# Antibody Fv changes against a glutaredoxin domain-containing protein

The target was a glutaredoxin domain-containing protein from *Saezia sanguinis*.

Target sequence: MKLLGQTPPQQIRRFKNTWLYPSASKITITTNQMKKLIIIAVIAFCGYLAYQEYTEKPPVYTGAPYIHVYGRTNCSYTRQMMQYLQTQGTPFSFYSVDNASTADRLHTNMRAAGLNTRSYYLPVVDVSGQISIRPDPKTVSADYYR

Starting Fv, numbered sequentially along each chain: VH: QVQLQESGPGLVAPSQSLSITCTVSGFSLTDYSVNWVRQPPGKGLEWLGMISSEGITRYNSALKSRLSISKDNSKSQVFLKMNSLHTDDTARYYCARLDPDFKEYWGQGTTLTVSS VL: DIVLTQSPASLSASVGETVTITCRASGNIYKFLAWYQQKQGKSPQLLVYYASDLADGVPSRFSGSGSGTQYSLKINSLQPDDFGSYYCQHLLSTPLTFGGGTKLEIK

All structures and binding effects described here were computed, not measured.

## Trial 1: heavy R58N

With heavy R58N, the binder was predicted to bind less tightly than its parent, the starting design. In CDR-H2, R58 had hydrogen-bonded to target Y145 and the backbone of target G89. The variant could not be placed reliably, but asparagine was probably too short to bridge them.

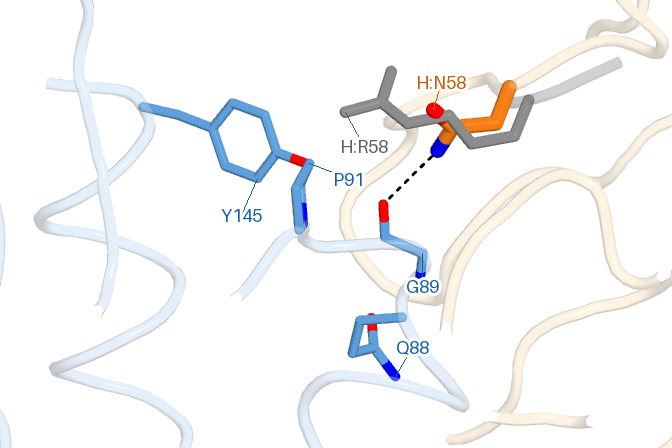
Heavy R58N, with the old side chain gray, the new one orange, and target Q88, G89, P91 and Y145 blue. Dashes in these pictures mark polar contacts in a single prediction; the description keeps to bonds found in a majority of the models.

## Trial 2: light D53V

Light D53V made the binder less sticky in the prediction. This CDR-L2 aspartate had formed a salt bridge with target R79. The new pose was uncertain, but valine cannot pair with a charge, which may explain the loss.

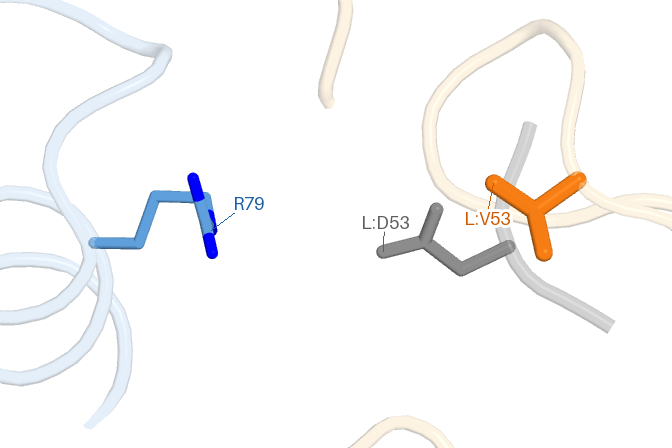
Light D53V with target R79.

## Trial 3: heavy M50L

Heavy M50L reduced the computed affinity. In CDR-H2, M50 had rested against target Q88 and G89, where a helix gives way to a loop. No dependable pose emerged; branched leucine may have fitted this surface less well than flexible methionine.

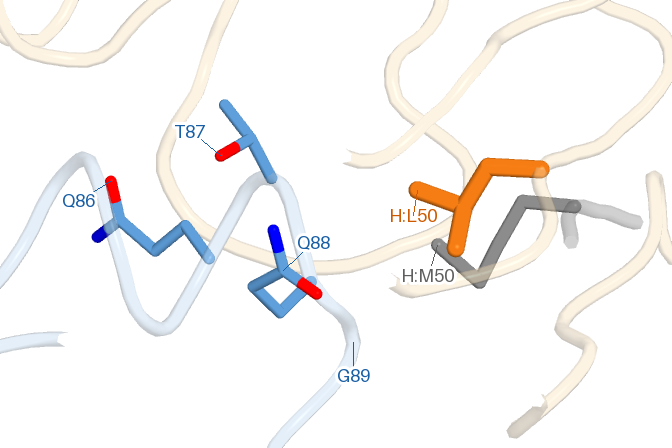
Heavy M50L with target Q86, T87, Q88 and G89.

## Trial 4: light Y30R and Y50F

With light Y30R and Y50F in place, the binder underperformed the parent in predicted binding. Y30 in CDR-L1 had leaned on target F94, while Y50 in CDR-L2 had lain against target R79 and hydrogen-bonded to the target T73 backbone. Phenylalanine lacks the tyrosine hydroxyl and arginine lacks the ring, but the variant's contacts were unresolved and neither change was tested alone.

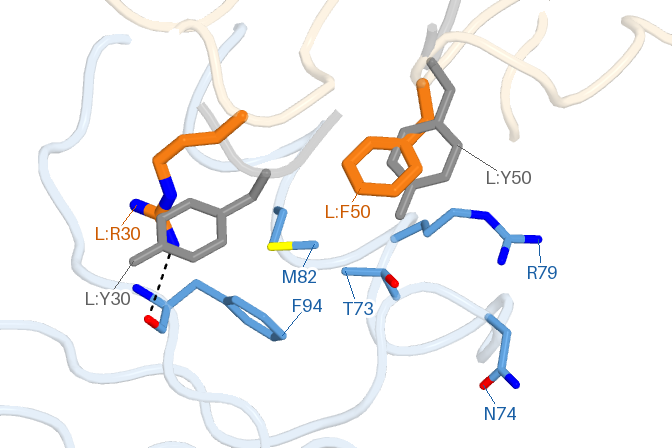
Light Y30R and Y50F with target T73, N74, R79, M82 and F94.

## Trial 5: heavy S53H

The heavy S53H variant was expected to bind more weakly than the parent. S53 in CDR-H2 had hydrogen-bonded to target Q88. The larger histidine may have disrupted that geometry, although its placement was unclear.

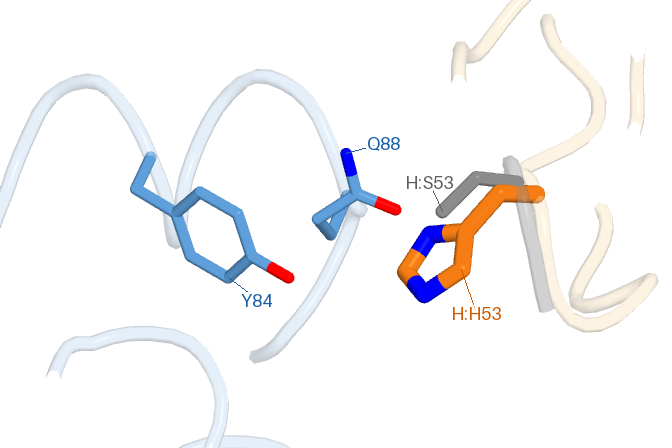
Heavy S53H with target Y84 and Q88.

## Trial 6: heavy E54V

Introducing heavy E54V lowered predicted binding. This CDR-H2 glutamate had only grazed target Q88, and the variant had no trustworthy pose, so the contacts did not explain the loss.

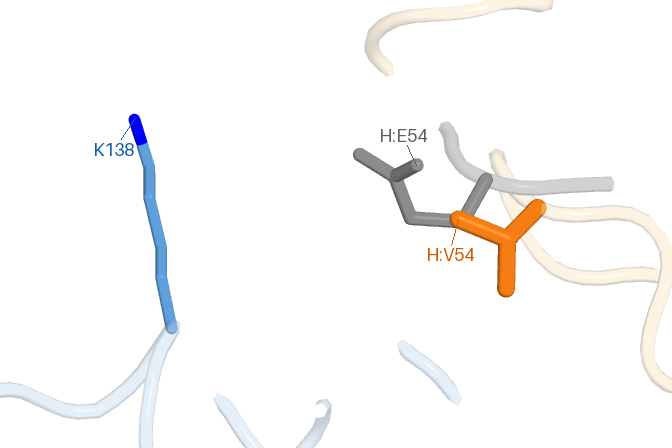
Heavy E54V with target K138.

## Trial 7: heavy D99E and light S93E

With heavy D99E and light S93E, the modelled binder bound less tightly. Heavy D99 in CDR-H3 had brushed target Q83 and T87, and light S93 in CDR-L3 had just reached target Q86. These faint contacts and an unresolved new pose left the cause open.

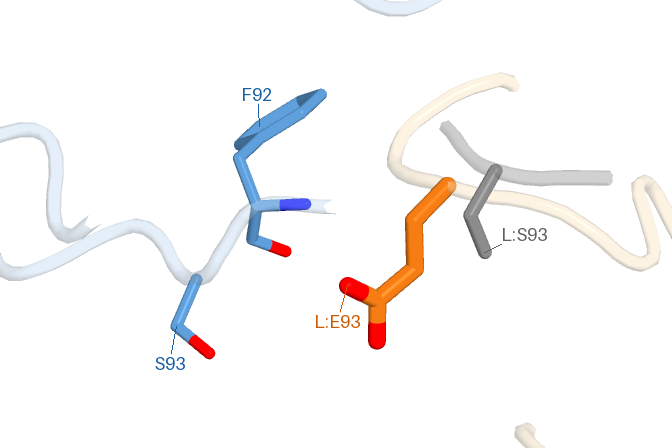
Light S93E with target F92 and the target's own S93.

## Trial 8: heavy M50R

Heavy M50R weakened the binder's predicted hold on the target. Methionine's contact with target Q88 and G89 gave way to an uncertain pose. Since both leucine and charged arginine fared worse, the site seemed to prefer an unbranched, nonpolar side chain.

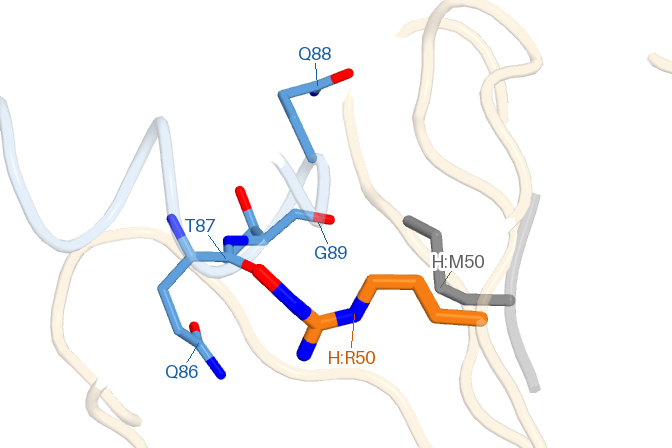
Heavy M50R with target Q86, T87, Q88 and G89.

## Trial 9: heavy R58W

Heavy R58W was computed to be an affinity-reducing change. The complex could not be modelled with confidence. Like asparagine, tryptophan probably could not reproduce arginine's hydrogen bonds to target G89 and Y145, suggesting that bulk alone was insufficient. The starting design remained the parent.

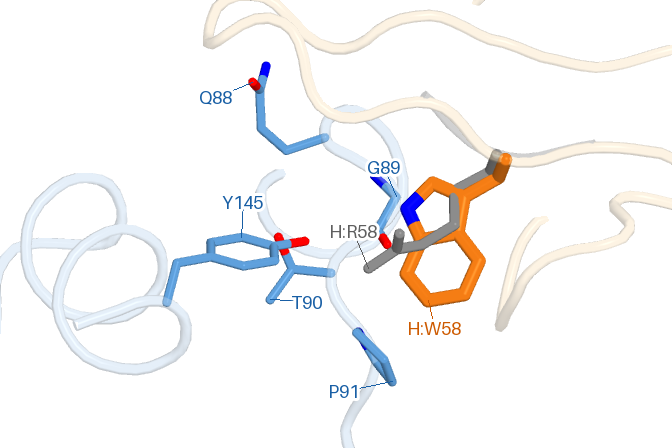
Heavy R58W laid onto the earlier design's pose, with target Q88, G89, T90, P91 and Y145.

## Trial 10: heavy L98R

With heavy L98R in place, the binder outperformed the parent in predicted binding, and the change was kept. This CDR-H3 leucine had only skimmed target T87, whereas arginine lightly touched target Q83, Q86 and T87. A longer, polar side chain may have suited this polar helix face, though such slight contacts were thin evidence.

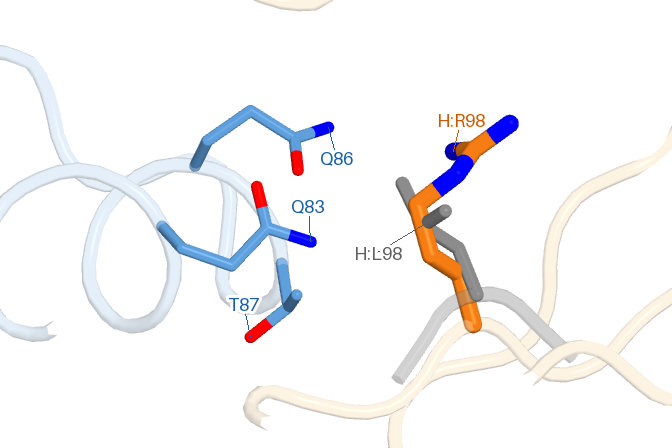
Heavy L98R with target Q83, Q86 and T87.

## Trial 11: heavy F102G

The heavy F102G variant was expected to bind more tightly and became the parent. F102 in CDR-H3 had pressed against target Q83, whereas glycine made no lasting contact. Heavy P100 now settled against target Q83 and T87. Meanwhile, heavy D99 lost a backbone hydrogen bond to target Q83, and light L91 and L92 lost their packing against target Q86 and F92, respectively. Removing the ring or freeing the backbone may have let the loop sit better on the helix.

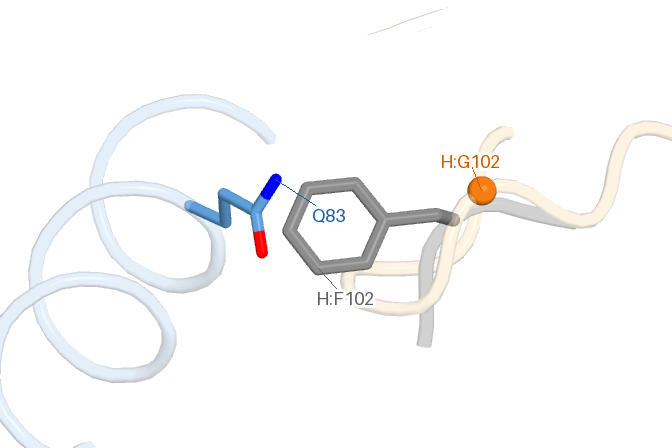
Heavy F102G with target Q83.

## Trial 12: heavy P100S and E104M

Introducing heavy P100S and E104M greatly raised predicted binding, and both CDR-H3 changes were carried forward. P100 had lain against target Q83, Y84 and T87, while serine only brushed Q83 and T87. Position 104 had no persistent target contact before or after.

The new contacts arose in CDR-H2. Heavy S52 hydrogen-bonded to target Q88, heavy E54 formed a salt bridge with target K138, and heavy R58 closed onto target G89, although heavy S53 lost a backbone hydrogen bond to target Q88. A reshaped CDR-H3 may have let the neighbouring loop engage more fully, but the effects of the two changes could not be separated.

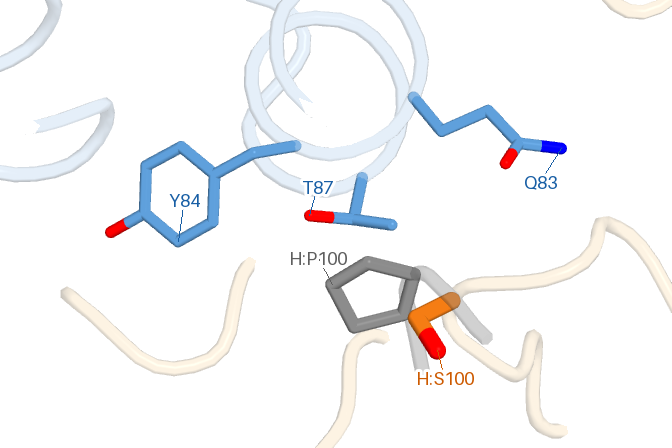
Heavy P100S with target Q83, Y84 and T87.

## Trial 13: light I29V and S93E

With light I29V and S93E, the binder was predicted to bind about as tightly as the parent, which was retained. Neither residue at light 29 in CDR-L1 engaged the target consistently. Light 93 went from no stable contact to a glancing one with target F92, consistent with both positions being peripheral in this parent.

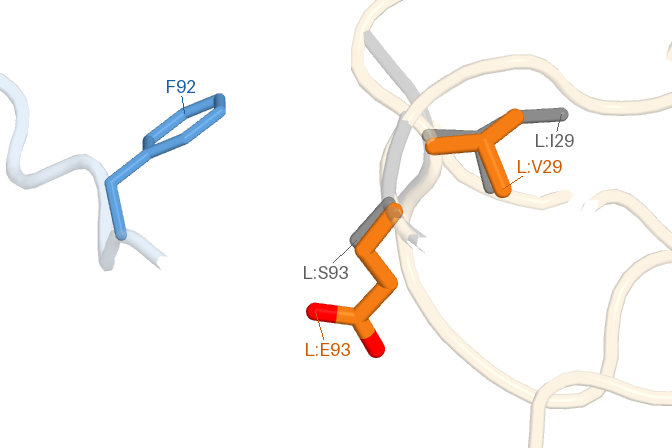
Light I29V and S93E with target F92.

## Trial 14: heavy D101S and K103N

Heavy D101S and K103N rendered the modelled binder less sticky and were dropped. In CDR-H3, position 101 kept its backbone hydrogen bond to target Q83, and position 103 still made no sustained contact. Heavy R98, however, traded a hydrogen bond to target Q86 for packing against target T87. Removing the charged side chains may therefore have acted indirectly, through loop shape.

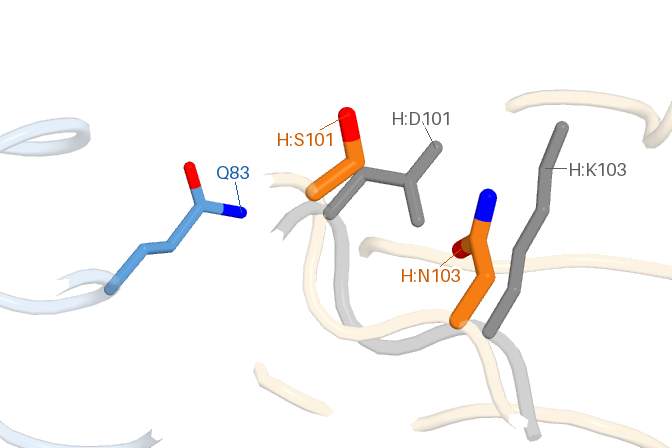
Heavy D101S and K103N with target Q83.

## Trial 15: heavy S52H and D99Y

Together, heavy S52H and D99Y sharply reduced the computed affinity, and the parent stood. S52 had nestled against target Q88 and hydrogen-bonded to it, while D99 had scarcely reached target T87. Either new ring could have crowded the helix, but without a reliable pose or separate trials, neither could be singled out.

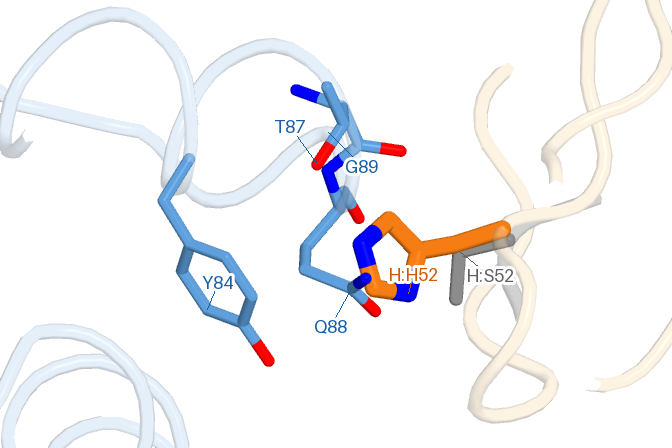
Heavy S52H laid onto the earlier design's pose, with target Y84, T87, Q88 and G89.

## Trial 16: heavy R98L and S100E

With heavy R98L and S100E in place, the binder surpassed the parent in predicted binding, and both changes were kept. Restoring leucine gave up arginine's hydrogen bond and packing with target Q86. L98 instead rested on target T87, as did E100, where serine had only grazed target Q83 and T87. Closer packing around that threonine may have outweighed the lost bond. Neither change was isolated here, and the earlier gain from L98R suggested that the preference at 98 might depend on the surrounding loop.

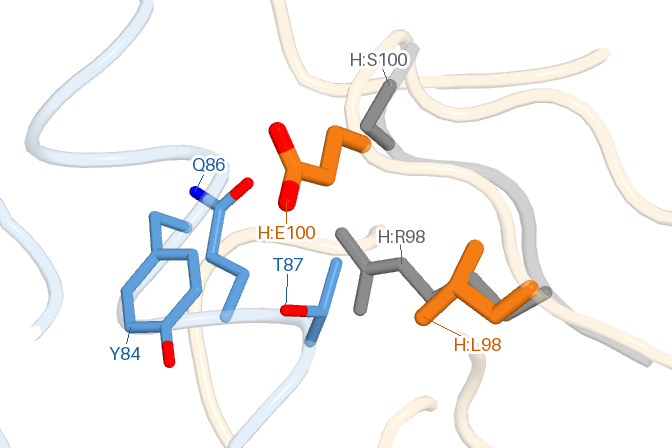
Heavy R98L and S100E with target Y84, Q86 and T87.

## Heavy P100E, F102G and E104M combined

The best design came from trial 16 and differed from the start by heavy P100E, F102G and E104M. Its predicted binding was far better than the starting design's, and its interface was modelled with confidence.

Final sequence: VH: QVQLQESGPGLVAPSQSLSITCTVSGFSLTDYSVNWVRQPPGKGLEWLGMISSEGITRYNSALKSRLSISKDNSKSQVFLKMNSLHTDDTARYYCARLDEDGKMYWGQGTTLTVSS VL: DIVLTQSPASLSASVGETVTITCRASGNIYKFLAWYQQKQGKSPQLLVYYASDLADGVPSRFSGSGSGTQYSLKINSLQPDDFGSYYCQHLLSTPLTFGGGTKLEIK

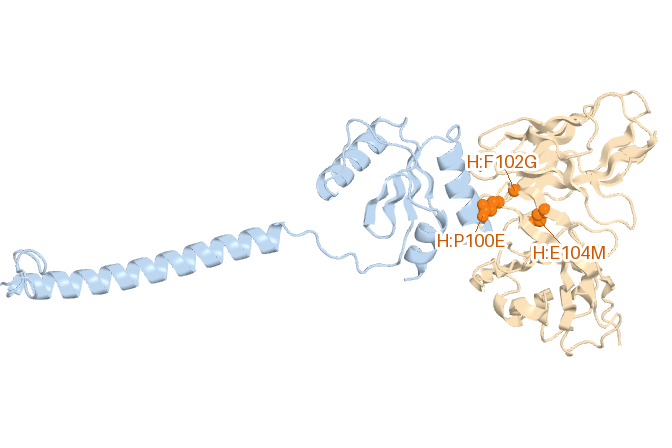
The final complex, with the target pale blue, the binder pale orange, and side chains that differ from the start as orange spheres.

The predictions favored a binder that gripped the helix carrying target R79 to Q88 and the loop after it. In CDR-H2, they favored flexible, nonpolar heavy M50 against target Q88 and G89, and small hydrogen-bonding serines at heavy 52 and 53 beside target Q88. Acidic heavy E54 paired with target K138, and the long donor heavy R58 bridged target G89 and Y145. On the light chain, aromatic Y30, F32 and Y50 lay against target F94, M82 and R79, respectively. Acidic light D53 paired with target R79, and the light L91 and L92 backbones hydrogen-bonded to target Q86.

Every predicted gain came from changes in CDR-H3. The favored combination placed heavy L98 and E100 against target T87 and the heavy D101 backbone at target Q83, with glycine at heavy 102 and methionine, never tested alone, at heavy 104. The predictions argued against replacing heavy M50 or R58, removing the acids at heavy 54 or light 53, putting rings beside target Q88, or keeping phenylalanine at heavy 102.